The target was the phage gp6-like head-tail connector protein.

Target sequence: MNEVQILALVKARLGITTAVRDEYLAAIISGVIDELEKEKGIVLNANNAHHLMFVVDYATWRYQSRDSDGAMPRHLQYRLRNLIISAGGGATSDL

Starting minibinder: SEEEKEEMYKEIFEGFGGNEENMVNFLRQLKELHPQYAKELEPLIKALEGKDERLYIKAAKNLQRVLQGISKAYREEEEANQ

Co-folded model of the target and the binder:
Amino acid sequence: MNEVQILALVKARLGITTAVRDEYLAAIISGVIDELEKEKGIVLNANNAHHLMFVVDYATWRYQSRDSDGAMPRHLQYRLRNLIISAGGGATSDL
Amino acid sequence: SEEEKEEMYKEIFEGFGGNEENMVNFLRQLKELHPQYAKELEPLIKALEGKDERLYIKAAKNLQRVLQGISKAYREEEEANQ
Repeated sequence: MNEVQILALVKARLGITTAVRDEYLAAIISGVIDELEKEKGIVLNANNAHHLMFVVDYATWRYQSRDSDGAMPRHLQYRLRNLIISAGGGATSDL
Repeated sequence: SEEEKEEMYKEIFEGFGGNEENMVNFLRQLKELHPQYAKELEPLIKALEGKDERLYIKAAKNLQRVLQGISKAYREEEEANQ
């Protein structure tokens, strides 16, 4: 996955036009990618818009909930489950 | 502002390696995944294929709207299915 590409899309999604939060957003994006690839075993494809948009939306949620312990929204949980099924390489199928 | 929208598009475009073909591929896939945004996406695709730099602000506005709308659409589907 290309983090620069994802950062630009997250900023566009949030309406952020300055570089003030770039380092913070990049850290969130890196953490999301690591979680999906290393913990969930998902093989992310940068040329797959479905994968790219999921990472963008997940990172956006992390940013927007940064001051709370809110549970992952159900629409993201559903999309994550589908990604594990369709693009998972090392994750088990037990939920 | 107009300048902020132009910078946003430029950052997105550079994230695709400054490559119109890569960005067109992405936008076409978005159109297939989210047909409800075809009206917003087709002008962007045409502008990129024609390499028309005069559309920067319009492209940024339309792309931002699509990106925000995709997430809202998923939330609305979830709510309708509860």

Every structure and every effect on binding described here was predicted by computer, not measured.

The first variant, M8->F, appeared in the prediction to impair binding severely. In the starting design, this methionine on the binder's first helix lay against the target's A12 and G15. With phenylalanine there, no reliable complex emerged, perhaps because a rigid ring could not settle where a flexible chain had. The starting design remained the template, the best design so far and the basis for the next variant.

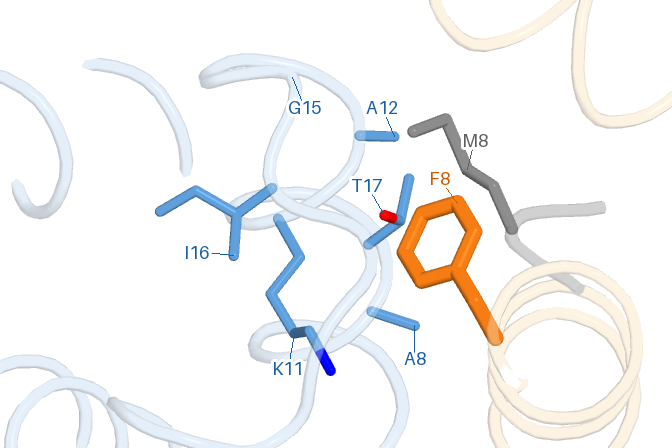
M8->F, with the old side chain in gray, the new one in orange, and target residues including A12, G15 and T17 in blue. Dashes in these pictures mark polar contacts in a single prediction; the description keeps to bonds found in a majority of the models.

A quick look at L67->A, on helix 4, suggested that it hurt predicted binding badly. The leucine had nestled against the target's L9 and M53, while its backbone hydrogen-bonded to target R13. The alanine variant could not be placed with confidence and was dropped. Such a short side chain probably left a gap between hydrophobic surfaces.

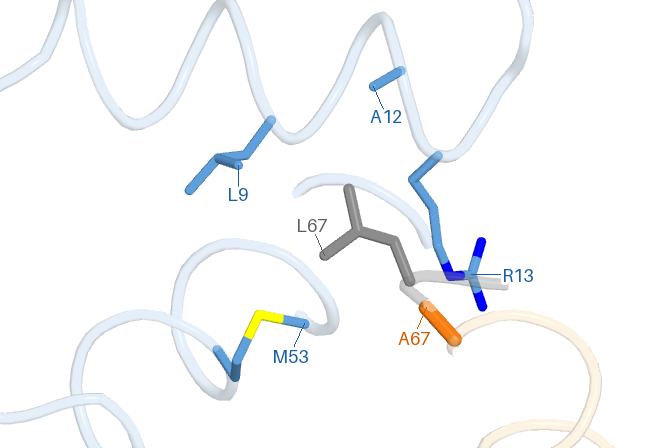
L67->A, overlaid on the template's pose, with target L9, A12, R13 and M53.

Predicted affinity after L67->E stood far below that of the template, which was kept. Again there was no dependable binding arrangement. Glutamate restored some length and might have paired with target R13, but burying a charge beside the target's L9 and M53 likely cost too much.

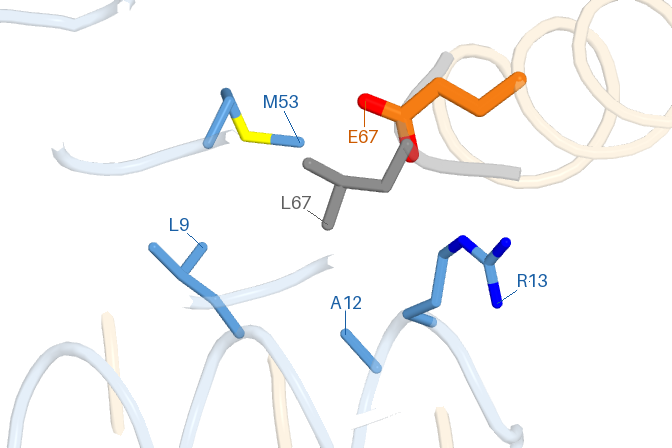
L67->E, overlaid on the template's pose, beside target L9, A12, R13 and M53.

Farther along helix 4, R75->E appeared to have no real effect on modelled binding. The arginine had rested on target H75, close to the like charge of target R13. Glutamate removed that repulsion and kept the histidine contact, so the repulsion was presumably minor. The mutation was not carried forward.

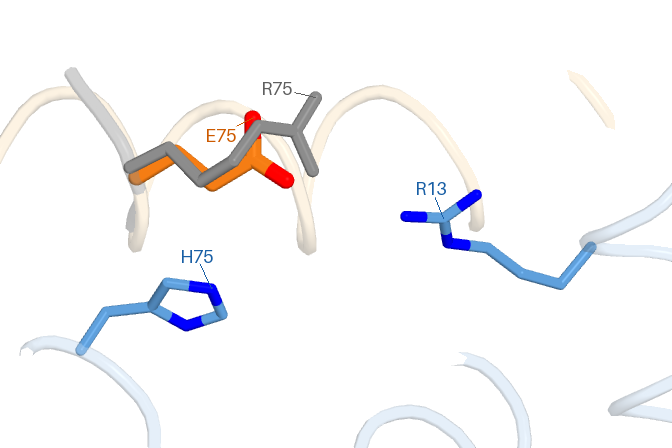
R75->E near the target's R13 and H75.

S71->M, also on helix 4, seemed neutral for predicted binding and was set aside. The serine's hydrogen bond to target R13 gave way to methionine packing against target D57 and H75. Elsewhere, binder Y74 gained a hydrogen bond to target H50, while binder I12 and L67 lost touch with target L9. The gains and losses may have cancelled.

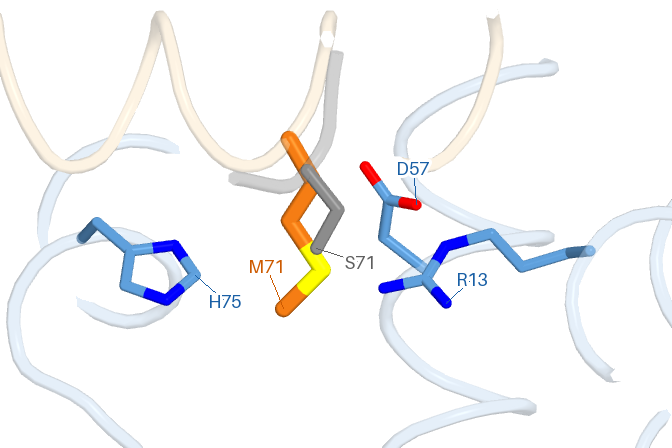
S71->M among target residues R13, D57 and H75.

Computed affinity after E11->W stood about level with that of the template. On helix 1, the glutamate had formed a salt bridge with target K11, whereas tryptophan spread across the target's L7, A8 and K11. Binder M8 and I12 gave up some of their own packing. The broad ring apparently made up for these losses and no more, so the glutamate stayed.

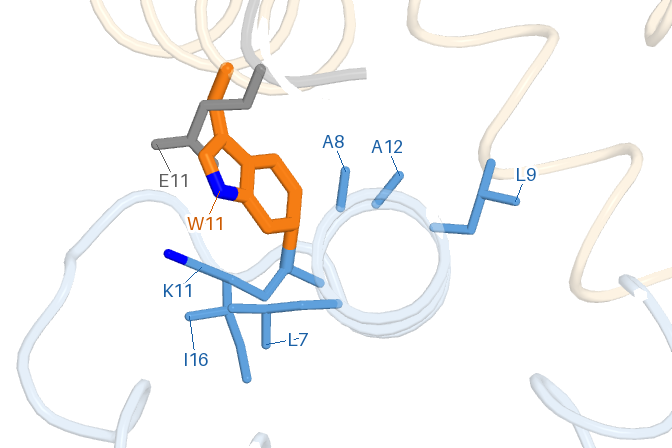
E11->W with target residues including L7, A8 and K11.

On helix 2, Q29->Y appeared to impair predicted binding greatly. The glutamine had hydrogen-bonded to the target's backbone at N47 and A49 and also leaned on that alanine. Tyrosine gave no convincing complex and was discarded. A slim amide is well suited to pairing with exposed backbone, and a bulky ring probably could not reproduce that geometry.

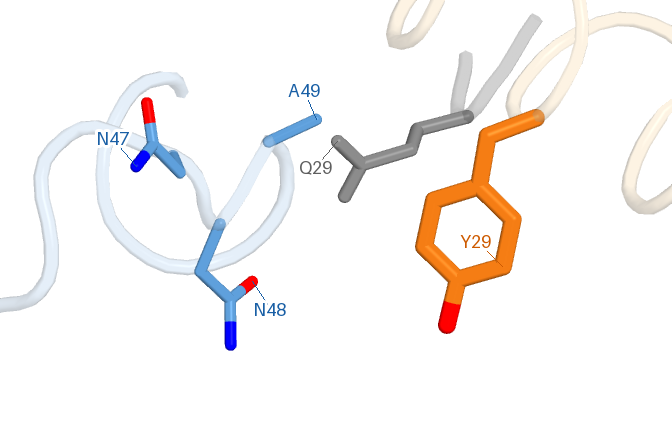
Q29->Y, superimposed on the template's pose, with target N47, N48 and A49.

E78->F, near the end of helix 4, seemed to help predicted binding a great deal. The glutamate had lain against the target's R74 and H75 and hydrogen-bonded to their backbone. Phenylalanine gave up those bonds, kept both packing partners and added target Y78, which suggests that this patch suited an aromatic ring better than a carboxylate. Nearby, binder Y74 shifted from target H75 to target H50, and binder R75 no longer sat close to target R13. This variant became the template.

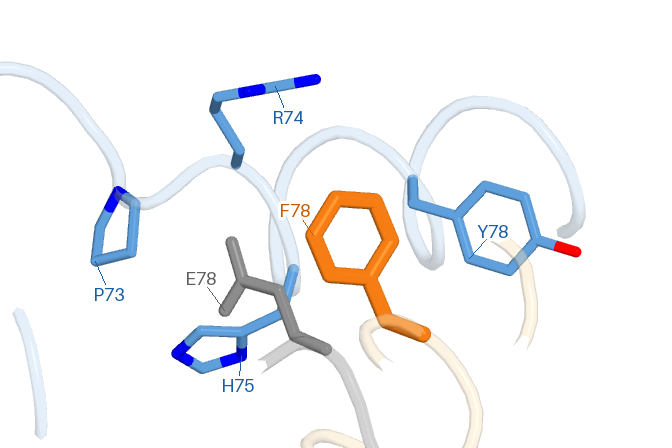
E78->F with the target's P73, R74, H75 and Y78.

Modelled affinity after N25->I was roughly level with that of the new template. Both asparagine and isoleucine only grazed target N47, so this helix 2 position seemed too peripheral to matter much. Some helix 1 contacts rearranged without net benefit, and the mutation was left behind.

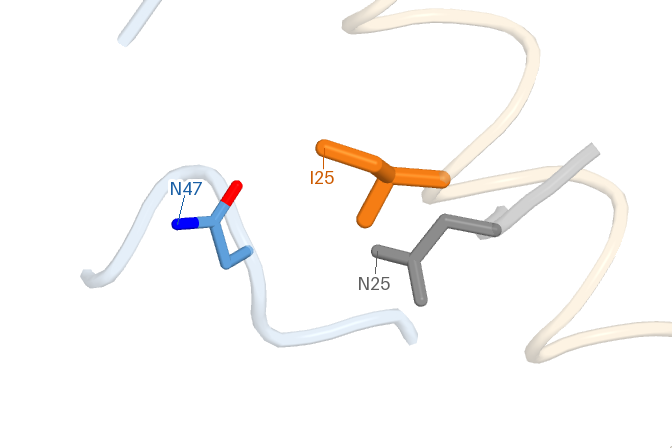
N25->I beside target N47.

I70->R appeared to weaken computed binding drastically and was rejected. The isoleucine, on helix 4, had sat against target M53, and the arginine variant had no trustworthy placement on the target. As with glutamate at binder position 67, the likely trouble was a charge introduced next to that hydrophobic methionine.

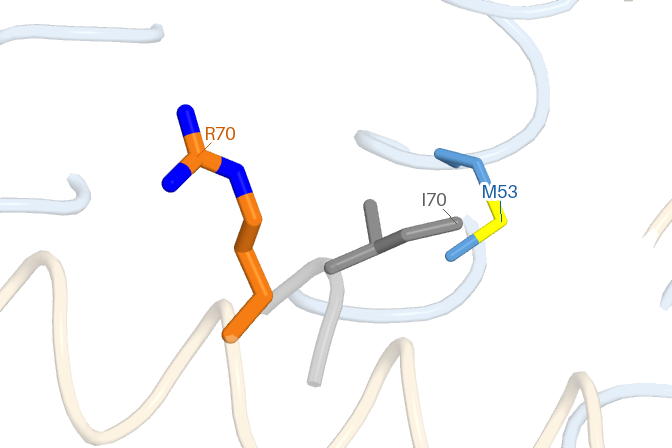
I70->R, overlaid on the template's pose, with target M53.

A look at Q64->R suggested that it hurt predicted binding. In the template, this helix 4 glutamine touched both A12 and R13 of the target, but arginine kept only the alanine contact. Its positive charge may have been unwelcome beside target R13. The template kept its glutamine.

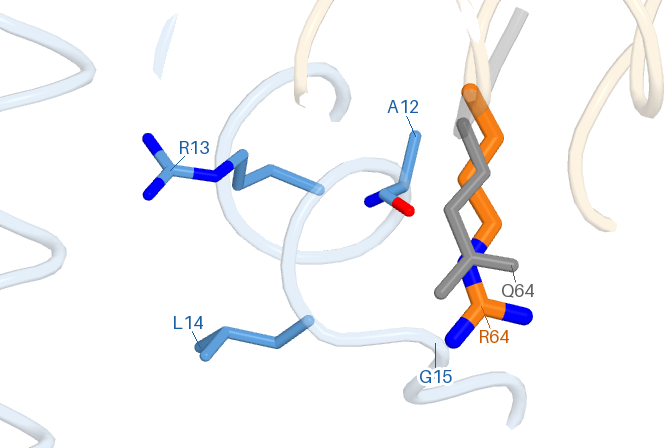
Q64->R alongside target A12, R13, L14 and G15.

Expected affinity after Y74->L stayed close to that of the template. The helix 4 tyrosine had hydrogen-bonded to target H50 and rested against it and target R79, whereas leucine merely brushed the latter. New contacts elsewhere, including a hydrogen bond from binder N19 to target N2, may have compensated. The mutation was not adopted.

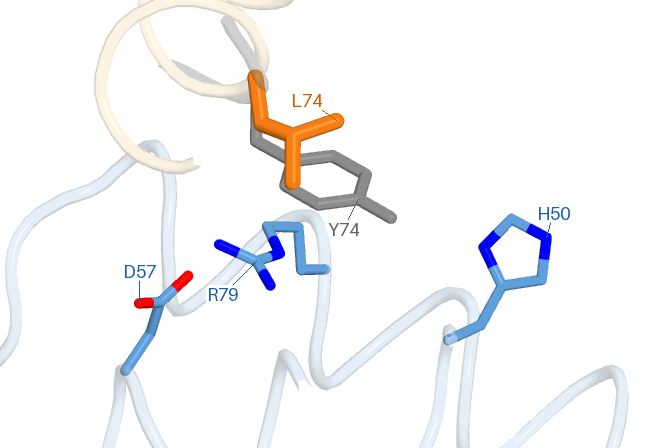
Y74->L with target residues H50, D57 and R79.

Back on helix 1, F16->H appeared to leave predicted binding about the same. Phenylalanine had pressed against target Q5, while histidine made only glancing contact with the target's V4, Q5 and A8. The binder lost its E11 salt bridge but gained packing through M23, L63 and Q68. The phenyl ring thus seemed dispensable, though the template stayed as it was.

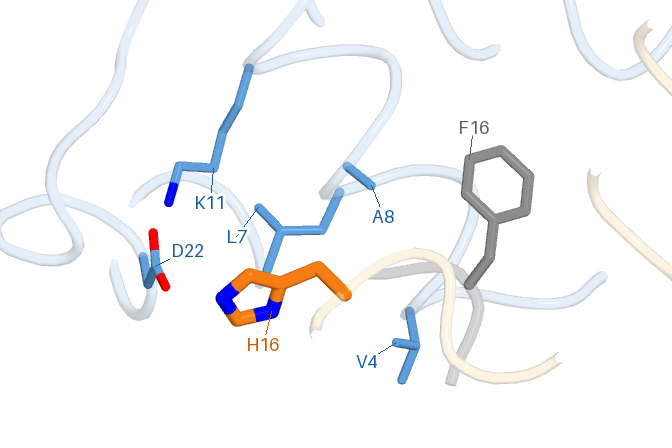
F16->H, with the old binder overlaid on the new pose, near target residues including V4, L7 and A8.

E4->D, near the start of helix 1, seemed to help modelled binding. Glutamate had both touched and hydrogen-bonded to target T17. The shorter aspartate kept the charge and the packing but not the bond, while binder Q68 gained packing against target R13. These contacts did not clearly explain the improvement. The mutation joined E78->F in the template.

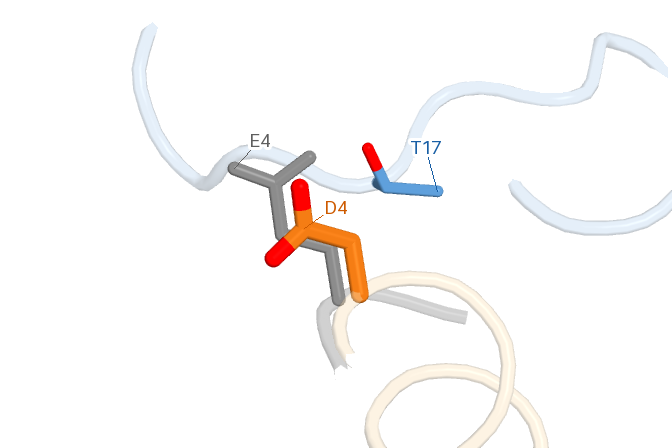
E4->D next to target T17.

Predicted affinity after L67->Y fell far below that of the updated template. Here the leucine touched the target's A12, R13 and M53. Tyrosine kept the first and reached target L9, but lost the other two, and it was not retained. Together with the alanine and glutamate variants, this pointed to a site that needed a hydrophobic side chain of about leucine's size.

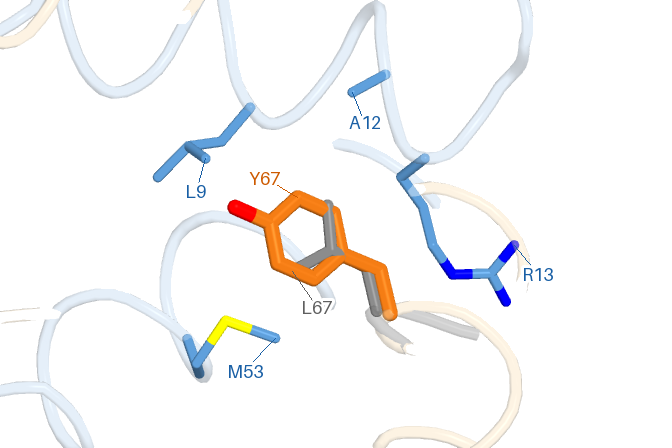
L67->Y among target L9, A12, R13 and M53.

G15->A, on helix 1, appeared to impair computed binding, so the glycine stayed. It had only skimmed the target's N2, V4 and Q5, and alanine skimmed just the valine. Some packing was gained elsewhere, while binder Q68 lost its hydrogen bond to the backbone of target R13. The added methyl may have nudged the binder's seating, but the local contacts offered no clear cause.

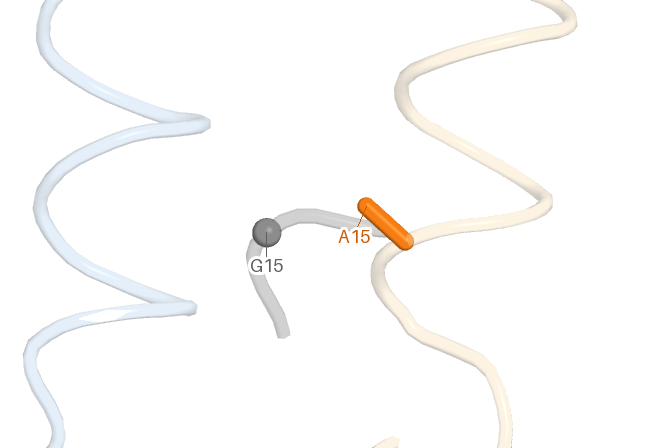
G15->A, with the old binder overlaid on the new pose and no target residue near enough to draw.

L33->N seemed to hurt predicted binding badly and was not kept. The helix 2 leucine had rested on target H50, whereas asparagine held no consistent contact with the target. A small polar amide was probably a poor substitute for a nonpolar surface against the histidine ring.

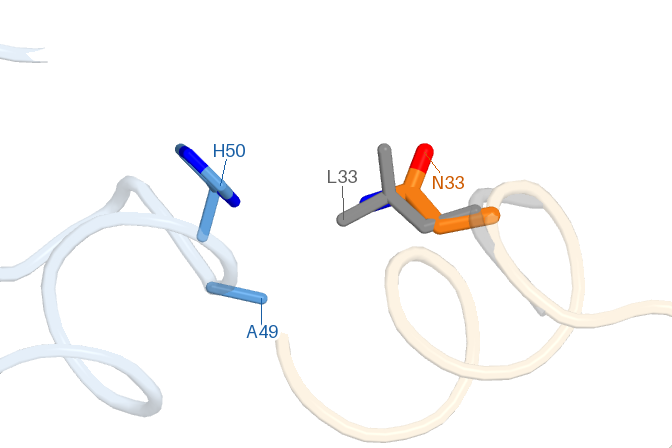
L33->N beside the target's A49 and H50.

The best design overall was E4->D/E78->F. Its interface was modelled with confidence, and it was predicted to bind far better than the starting design.

Final sequence: SEEDKEEMYKEIFEGFGGNEENMVNFLRQLKELHPQYAKELEPLIKALEGKDERLYIKAAKNLQRVLQGISKAYREEFEANQ

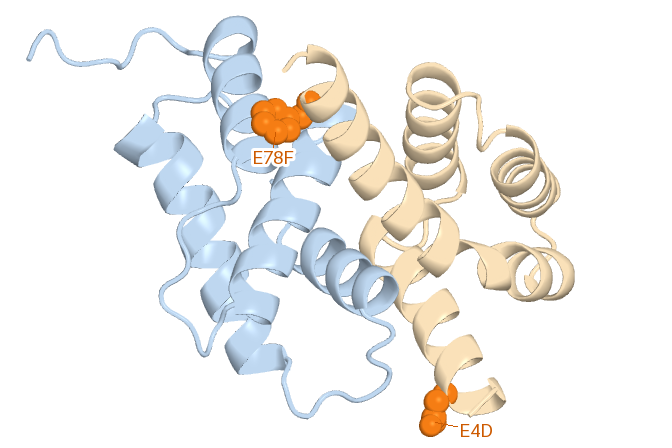
The whole final complex, with the target in pale blue, the binder in pale orange, and the side chains from E4->D/E78->F as orange spheres.

For this target, the predictions favored a binder that covered the surface around target A12, H50 and M53 with well-fitted nonpolar side chains, notably binder L33, L67 and I70. They also favored phenylalanine at binder position 78, against the target's R74, H75 and Y78. Among the polar positions, they preferred glutamine at binder 29 for the target backbone at N47 and A49, glutamine at binder 64 beside target R13, and aspartate at binder 4 next to target T17. Binder positions 11, 16, 25, 71, 74 and 75 each tolerated the one replacement tried.

The changes to avoid, by the same predictions, were charges beside target M53, arginine at binder 64, a small polar residue at binder 33, and a much shorter side chain at binder 67. Even a methyl group was disfavored in place of binder G15. Aromatic rings depended on location: they were costly at binder positions 8, 29 and 67, but gave the largest predicted gain at binder 78, where the target offered rings of its own.